# Editing a nanobody against the antitoxin AbiGi

The target is the abortive phage resistance protein AbiGi, an antitoxin from Gammaproteobacteria.

Target sequence: MPAKSHTLFHFTRSSGTLKSILKNGFWPRYCLEDIKWIEDEDNEFVAYPMVCFCDIPLSRVEEHVGFYGEFGLGLTKEWALKNGMTPVHYISQTSELPKSYNTLVDLLGESDKKDQGWEVLRFMLAHTKPLEGRMSVSGELINKEFHQESEWRYIARNENIHDTIVGNDYKTQEFIEGRNNETKRFCMLKFLPSDIKYIFVRNDSDIPEIIKFIQSELGGYPLNDVLLLISRVTSLESIRNDV

Starting nanobody, numbered sequentially along the chain: QVQLVESGGGLVQAGDSLRLSCAASGRTSARYAFGWFRQALGKEREFVAVISWGSDSTYYTDSVKGRFTISRDNAKNTVYLQMNSLKPEDTAVYYCARFFRLSGPLSEFDRYPDYWGQGTQVTVSS

Predicted starting complex, target first:
Amino acid sequence: MPAKSHTLFHFTRSSGTLKSILKNGFWPRYCLEDIKWIEDEDNEFVAYPMVCFCDIPLSRVEEHVGFYGEFGLGLTKEWALKNGMTPVHYISQTSELPKSYNTLVDLLGESDKKDQGWEVLRFMLAHTKPLEGRMSVSGELINKEFHQESEWRYIARNENIHDTIVGNDYKTQEFIEGRNNETKRFCMLKFLPSDIKYIFVRNDSDIPEIIKFIQSELGGYPLNDVLLLISRVTSLESIRNDV
Amino acid sequence: QVQLVESGGGLVQAGDSLRLSCAASGRTSARYAFGWFRQALGKEREFVAVISWGSDSTYYTDSVKGRFTISRDNAKNTVYLQMNSLKPEDTAVYYCARFFRLSGPLSEFDRYPDYWGQGTQVTVSS
């Protein structure tokens, strides 16, 4: 029987954030994406409201936690597909694809019904990345090879939120917080206990705290679902020792 | 990269017409739109009108609909605002602005331009 990956992983840096996700769901936030690959030198970055996941085998989790954090969740691909998530389309910047996107931009610009076409294009671009590019980490730009992340993406869309934040607008913290609060109000990405395959904490010593949290805050779910959810808790300390 | 230079402002009487021009230097393309904002003394800058560079798609704030018309001349790299039936409350500094179409729809008032002009004063006396 061939082995399959059935799980998408999301990592975070604190137990507080993990607890918030367990209680409230995932919060789509506006994340900067390098768009220089579409050859627009005046607009090098655009931010999309998203939640990101890694499609990696459990044996490779350690490679990612140093960058993204040592707390996390593994959710089923069935849940992801039900919510309309899809793998990111990684493109070579030297292929014909950047030119093809630019041709589409020109055709849309000449259309009488530009708003609808532009909305569609923005959604498609929100699911597209170059093989490598720049990203912001704690306010600093770094280069990264994106295709090694095997990213799946949920792009939030709602009539009460904005599709994007353009680079100049992304610089003020108050503005960014305002946009993120809109996605918190209208676009939280929900799941049930049965959608979770793994809960990661940093050390074995973190496990009792998370179990107590699940019992106290998620105790309204059926008991068997809560017990199975508790059984999904493991530490990265334990995984490091076995892999 | 791009410079936006407004002209055509001045002092006029209520009921008069005035035409503002915004000359864009450098290259432009269908991925952009151009528009006008205004700022009266002691008030926040407000959106007035926008036109797509690649088509005649336009959007206006309600207070100017029927009185103001935005247009473009691609050969001259220029955007115009024809202001008819001017009122004292139209008194403001008028700014030309450019929008990046990949950032959002033309109808969203809180979308911020990527370039601004220096502004031109319009004063409407009674």

Every structure and binding change here is a model's prediction, not a measurement.

## CDR3 and the target's charged surface

Round 1 tries P105N+F109Y+Y112F, and the prediction, in two words, is much better. Binder Pro105 only grazes the target, whereas Asn105 rests against target Asp115 and Glu119 and hydrogen-bonds to Glu119 and Arg122. Binder Tyr109 makes light contact, while Phe112 gives up the tyrosine's packing on target Asp169 and Phe175. An amide plausibly suits the charged patch, though the three edits share the credit. This design becomes the incumbent, the base for further edits.

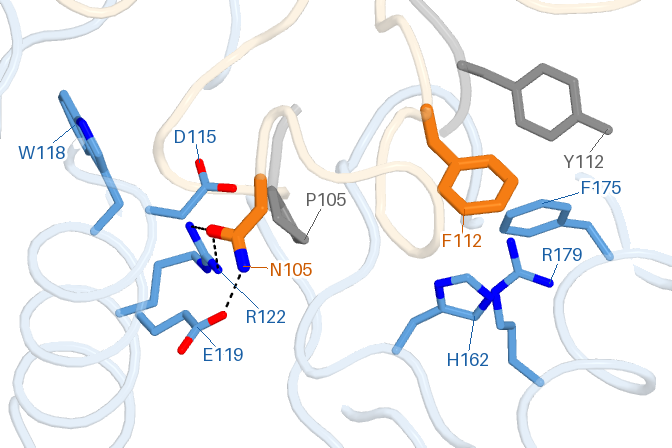
P105N and Y112F near target Asp115, Glu119, Arg122 and Phe175, with old side chains gray, new ones orange and target residues blue. The close-ups each come from a single predicted structure, whose polar contacts are dashed; the discussion ignores those that don't recur across predictions.

In round 2, the model suggests that R98M+F100Y greatly hinders recognition. Binder Arg98 forms a salt bridge with target Asp42, which neutral methionine cannot replace. Binder Tyr100 keeps the phenylalanine's packing and adds a hydrogen bond to target Asp40, so the missing charge is the likelier culprit.

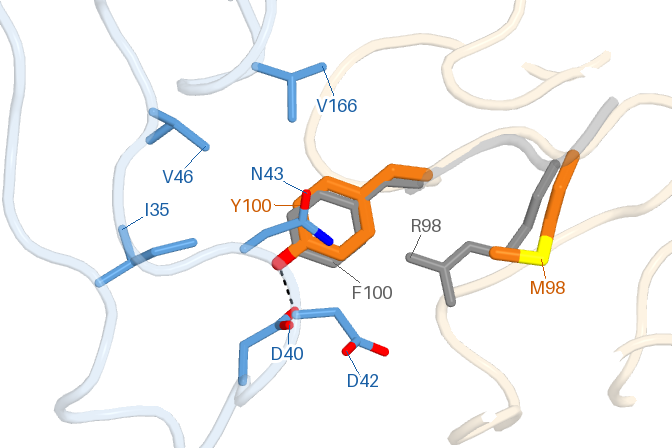
R98M and F100Y beside target Ile35, Asp40, Asp42 and Asn43.

Round 3 puts L106Q against the target: a predicted loss in affinity. Binder Leu106 hydrogen-bonds through its backbone to target Asp115, but the glutamine engages target Asp163 instead. Binder Asn105 also loses its bond to target Glu119, suggesting that the new contact pulls the loop away from better ones.

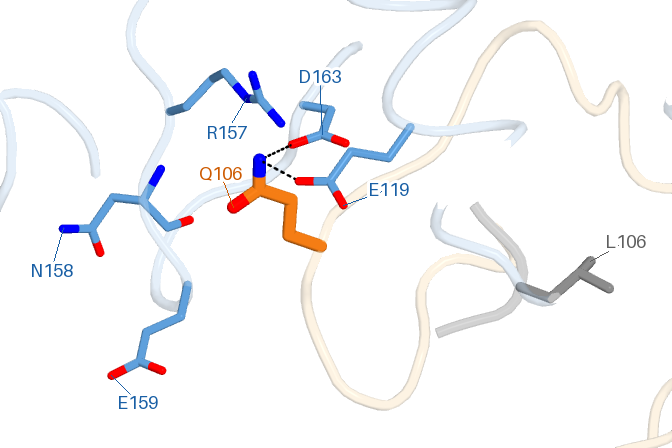
L106Q near target Glu119 and Asp163, with the old binder laid onto the new pose.

## The CDR3 residues facing target Trp118 and Arg122

Round 4's binder carries R101I+L102E+N105Q and, computationally, binds far less favorably than the incumbent. The model cannot place it reliably, so its contacts are unknown. The edits remove binder Arg101, which pairs with target Asp115, lengthen binder Asn105, and put a charge where binder Leu102 meets a hydrophobic patch.

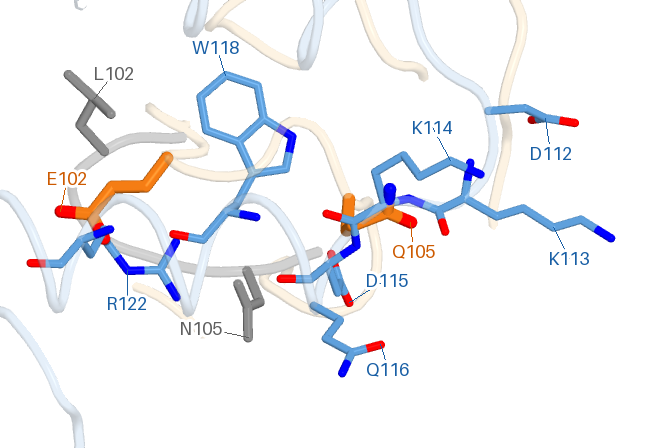
L102E and N105Q, overlaid on the incumbent's pose, near target Asp115, Trp118 and Arg122.

With L102Q in round 5, the modelled association seems to deteriorate. Binder Leu102 nestles among target Ile38, Val105, Trp118, Leu121 and Leu125, and glutamine keeps only the tryptophan contact. This lone edit suggests that the greasy patch prefers a nonpolar partner.

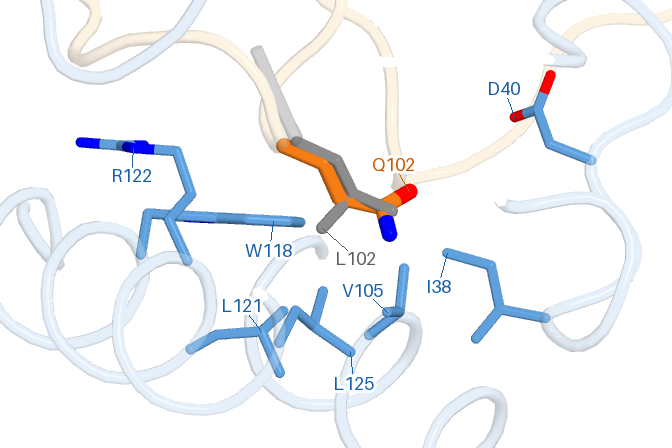
L102Q among target Ile38, Val105, Trp118, Leu121 and Leu125.

Round 6 tries N105W, and the prediction in a word is worse. Tryptophan lies against target Asp163, abandoning the asparagine's hydrogen bonds to target Glu119 and Arg122. Binder Leu106 also loses its backbone bond to target Asp115. Bulk appears to be a poor substitute for this polar network.

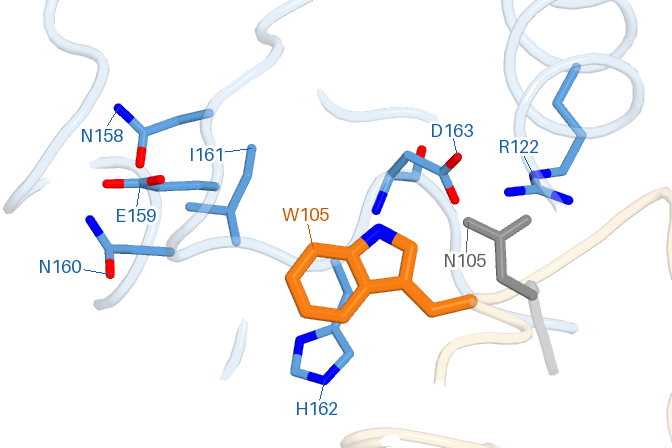
N105W near target Arg122, His162 and Asp163.

In round 7, the model indicates that L102Q+G104L severely impairs recognition. No dependable pose emerges. The drop is larger than for L102Q alone, which casts suspicion on replacing binder Gly104. Its backbone bonds to target Arg122, perhaps in a conformation that a side chain would obstruct.

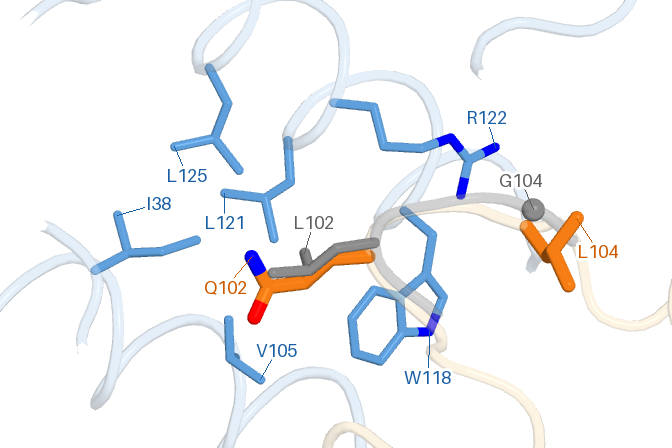
L102Q and G104L with target Trp118, Leu121 and Arg122.

Round 8 sets G104K+N105F against the target: a large loss in predicted affinity. The binder's placement is again uncertain. Both original residues hydrogen-bond to target Arg122; lysine could bring a like charge near it, and a phenylalanine side chain cannot reproduce the amide's bonds.

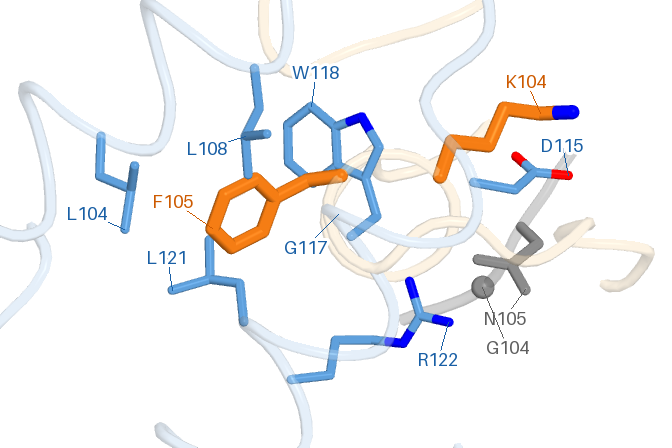
G104K and N105F, overlaid on the incumbent's pose, near target Asp115, Trp118 and Arg122.

## The flanks of CDR3

Round 9's F100L+L102Y+Y109F is computed to bind much more weakly than the incumbent. Binder Phe100 covers target Ile35, Asp40 and Asn43, while leucine reaches only Asn43. Binder Tyr102 retains most of the hydrophobic patch, but Phe109 makes no lasting contact. Salt bridges from binder Arg31 and Arg101 also disappear, so the damage may be spread widely.

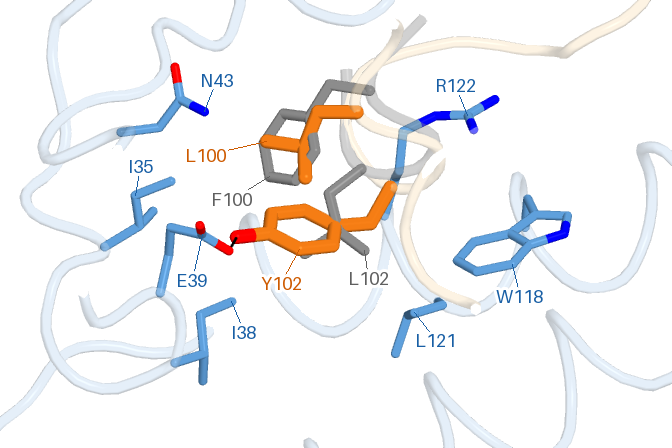
F100L and L102Y near target Ile35, Ile38, Asn43 and Trp118.

With R98K+F100Y+L106F in round 10, the predicted association deteriorates sharply. Lysine preserves the charge that binder Arg98 offers target Asp42, though with shorter reach and fewer ways to hydrogen-bond. With three edits and no trustworthy pose, the cause stays open.

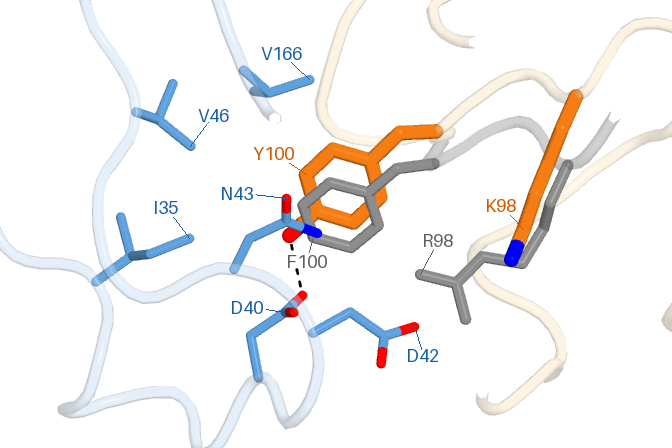
R98K and F100Y beside target Asp40, Asp42 and Asn43.

Round 11 tries F99E+N105P+Y109F, and the computed verdict is much worse. Restoring proline removes binder Asn105's hydrogen bonds, and binder Ser107 loses its backbone bond to target Asp115. Binder Phe109 drops the tyrosine's light contacts. Neither residue at binder position 99 steadily touches the target, so any effect there is probably indirect.

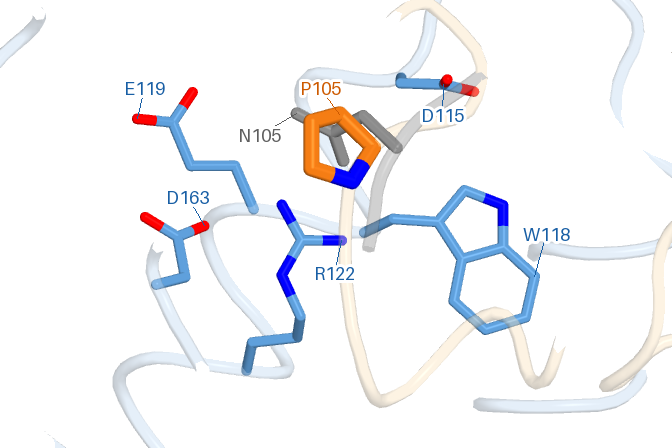
N105P facing target Asp115, Glu119 and Arg122.

In round 12, the model suggests that N105A+Y109F+D114A hinders recognition. The alanines erase hydrogen bonds from binder Asn105 to target Glu119 and Arg122, and from binder Asp114 to target Asn43. Binder Phe109 again finds no steady partner. The pose shifts, and fresh CDR1 contacts apparently fail to make up the difference.

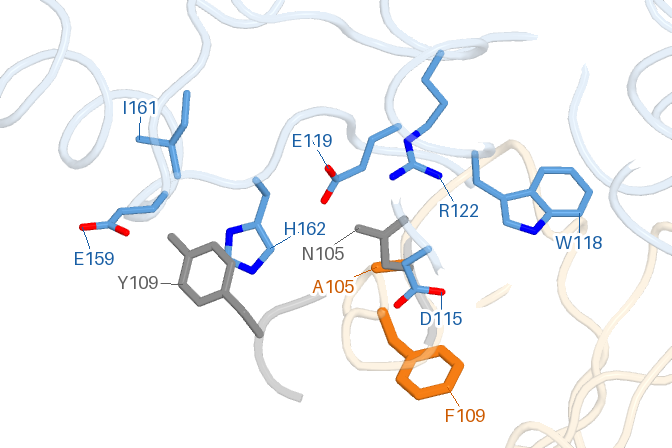
N105A and Y109F near target Glu119, Arg122, Glu159 and His162.

## CDR1, CDR2 and the rim

Round 13 tests A30L+G54I+G104S against the target: a steep fall in expected affinity. Binder Ala30 and Gly54 sit by target Gly109, where larger side chains may not fit, and binder Gly104 is replaced again. The model settles on no clear pose, so contacts cannot separate these possibilities.

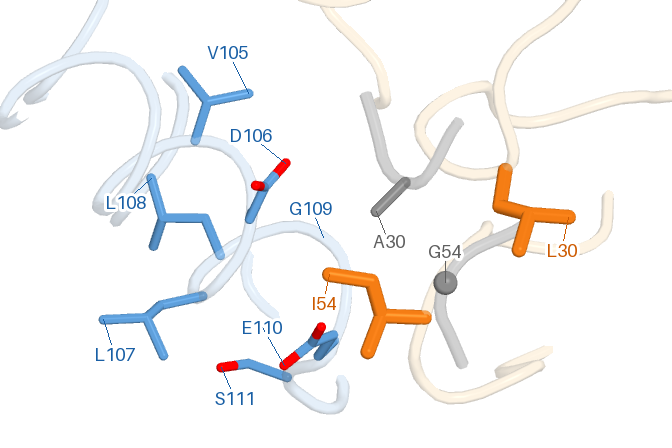
A30L and G54I, overlaid on the incumbent's pose, near target Asp106, Gly109 and Glu110.

Round 14's binder carries E108G+Y115F and, computationally, binds more favorably than the incumbent. Binder Tyr115 only brushes target Asp42 and Asn168, whereas phenylalanine settles against Asp42, which also gains a backbone bond from binder Val2. Binder position 108 has no stable contact either way, but dropping an acid may help near so acidic a surface. Both edits carry forward into the new incumbent.

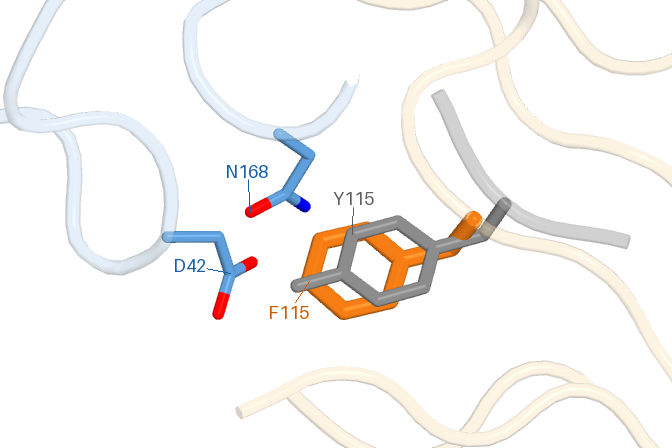
Y115F beside target Asp42 and Asn168.

## Across the CDR3 contact face

With N105P+F112Y in round 15, the modelled association seems to weaken. Binder Tyr112 adds target Asp169 to the Phe175 contact that phenylalanine now makes. Binder Pro105 leans on target Arg122 but forfeits the asparagine's hydrogen bonds, which probably outweighs the added packing.

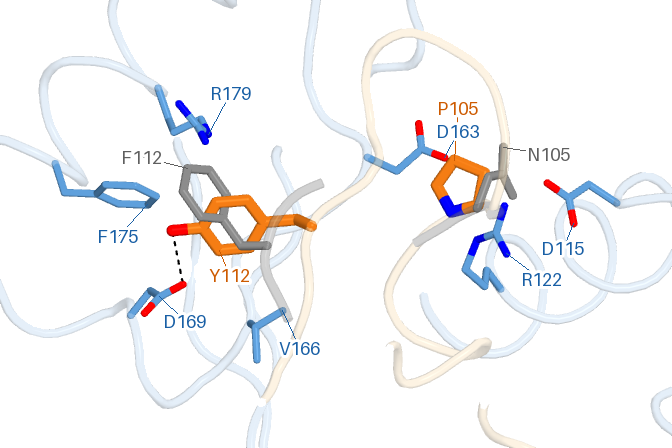
N105P and F112Y with target Arg122, Asp169 and Phe175.

Round 16 tries F100H+R101M, and the one-word prediction is worse. Binder His100 hydrogen-bonds to target Asp40 and touches Val166, but loses the phenylalanine's packing on target Ile35, Asp40 and Asn43. Binder Met101 stays on target Trp118 without the arginine's salt bridges to target Asp112 and Asp115. Either edit could be responsible.

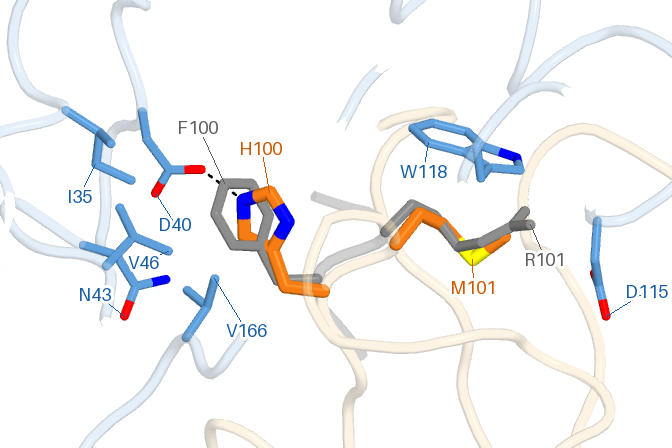
F100H and R101M near target Asp40, Asp115, Trp118 and Val166.

In round 17, the model suggests that R101Y enhances recognition. Tyrosine also surrenders those salt bridges, but it spreads across target Val105, Trp118 and Leu125 while keeping the backbone bond to target Arg122. Binder Leu102 now lies against target Val46 and Arg122, and binder Ser52 and Ser55 gain hydrogen bonds to target Lys114. The ring's broader packing seems to repay the lost charge, and this variant becomes the incumbent.

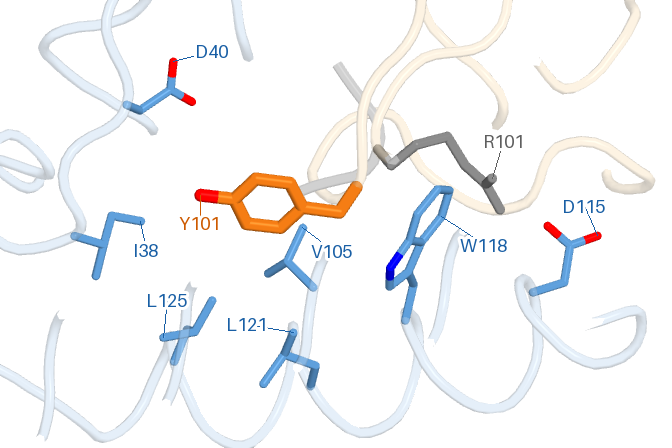
R101Y among target Val105, Asp115, Trp118 and Leu125.

## The interface as a whole

The best design carries R101Y+P105N+E108G+F109Y+Y112F+Y115F. It is predicted to bind far better than the starting nanobody, with a confidently modelled interface.

Final sequence: QVQLVESGGGLVQAGDSLRLSCAASGRTSARYAFGWFRQALGKEREFVAVISWGSDSTYYTDSVKGRFTISRDNAKNTVYLQMNSLKPEDTAVYYCARFFYLSGNLSGYDRFPDFWGQGTQVTVSS

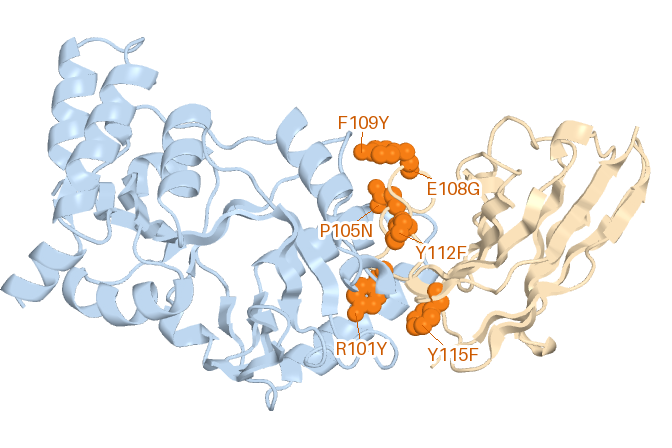
The final complex, with the target pale blue, the binder pale orange and side chains that differ from the start as orange spheres.

The predictions favor a binder whose CDR3 covers the hydrophobic patch at target Val105, Trp118 and Leu125 while hydrogen-bonding to the charged residues beside it. Single edits support tyrosine over arginine at binder position 101, leucine over glutamine at 102 and 106, and asparagine over tryptophan at 105. The binder stretch from Gly104 to Ser107 holds target Arg122 and Asp115 largely through its backbone, so it seems best served by glycine at 104 and a compact amide at 105.

Evidence for the flanks comes from combined edits and is less certain. The favored binder keeps Arg98 paired with target Asp42, and Phe100 and Asp114 against target Asn43. Aromatic rings fill out the interface: binder Tyr109 along target Glu159 to Ile161, binder Phe112 on target Val166, Asp169 and Phe175, and binder Phe115 on target Asp42.

The predictions argue against glutamine at binder positions 102 and 106, bulky rings at 105 and, more tentatively, replacing binder Arg98, Phe100 or Gly104. A salt bridge can be worth trading, but here the exchange pays off when broader hydrophobic packing takes its place.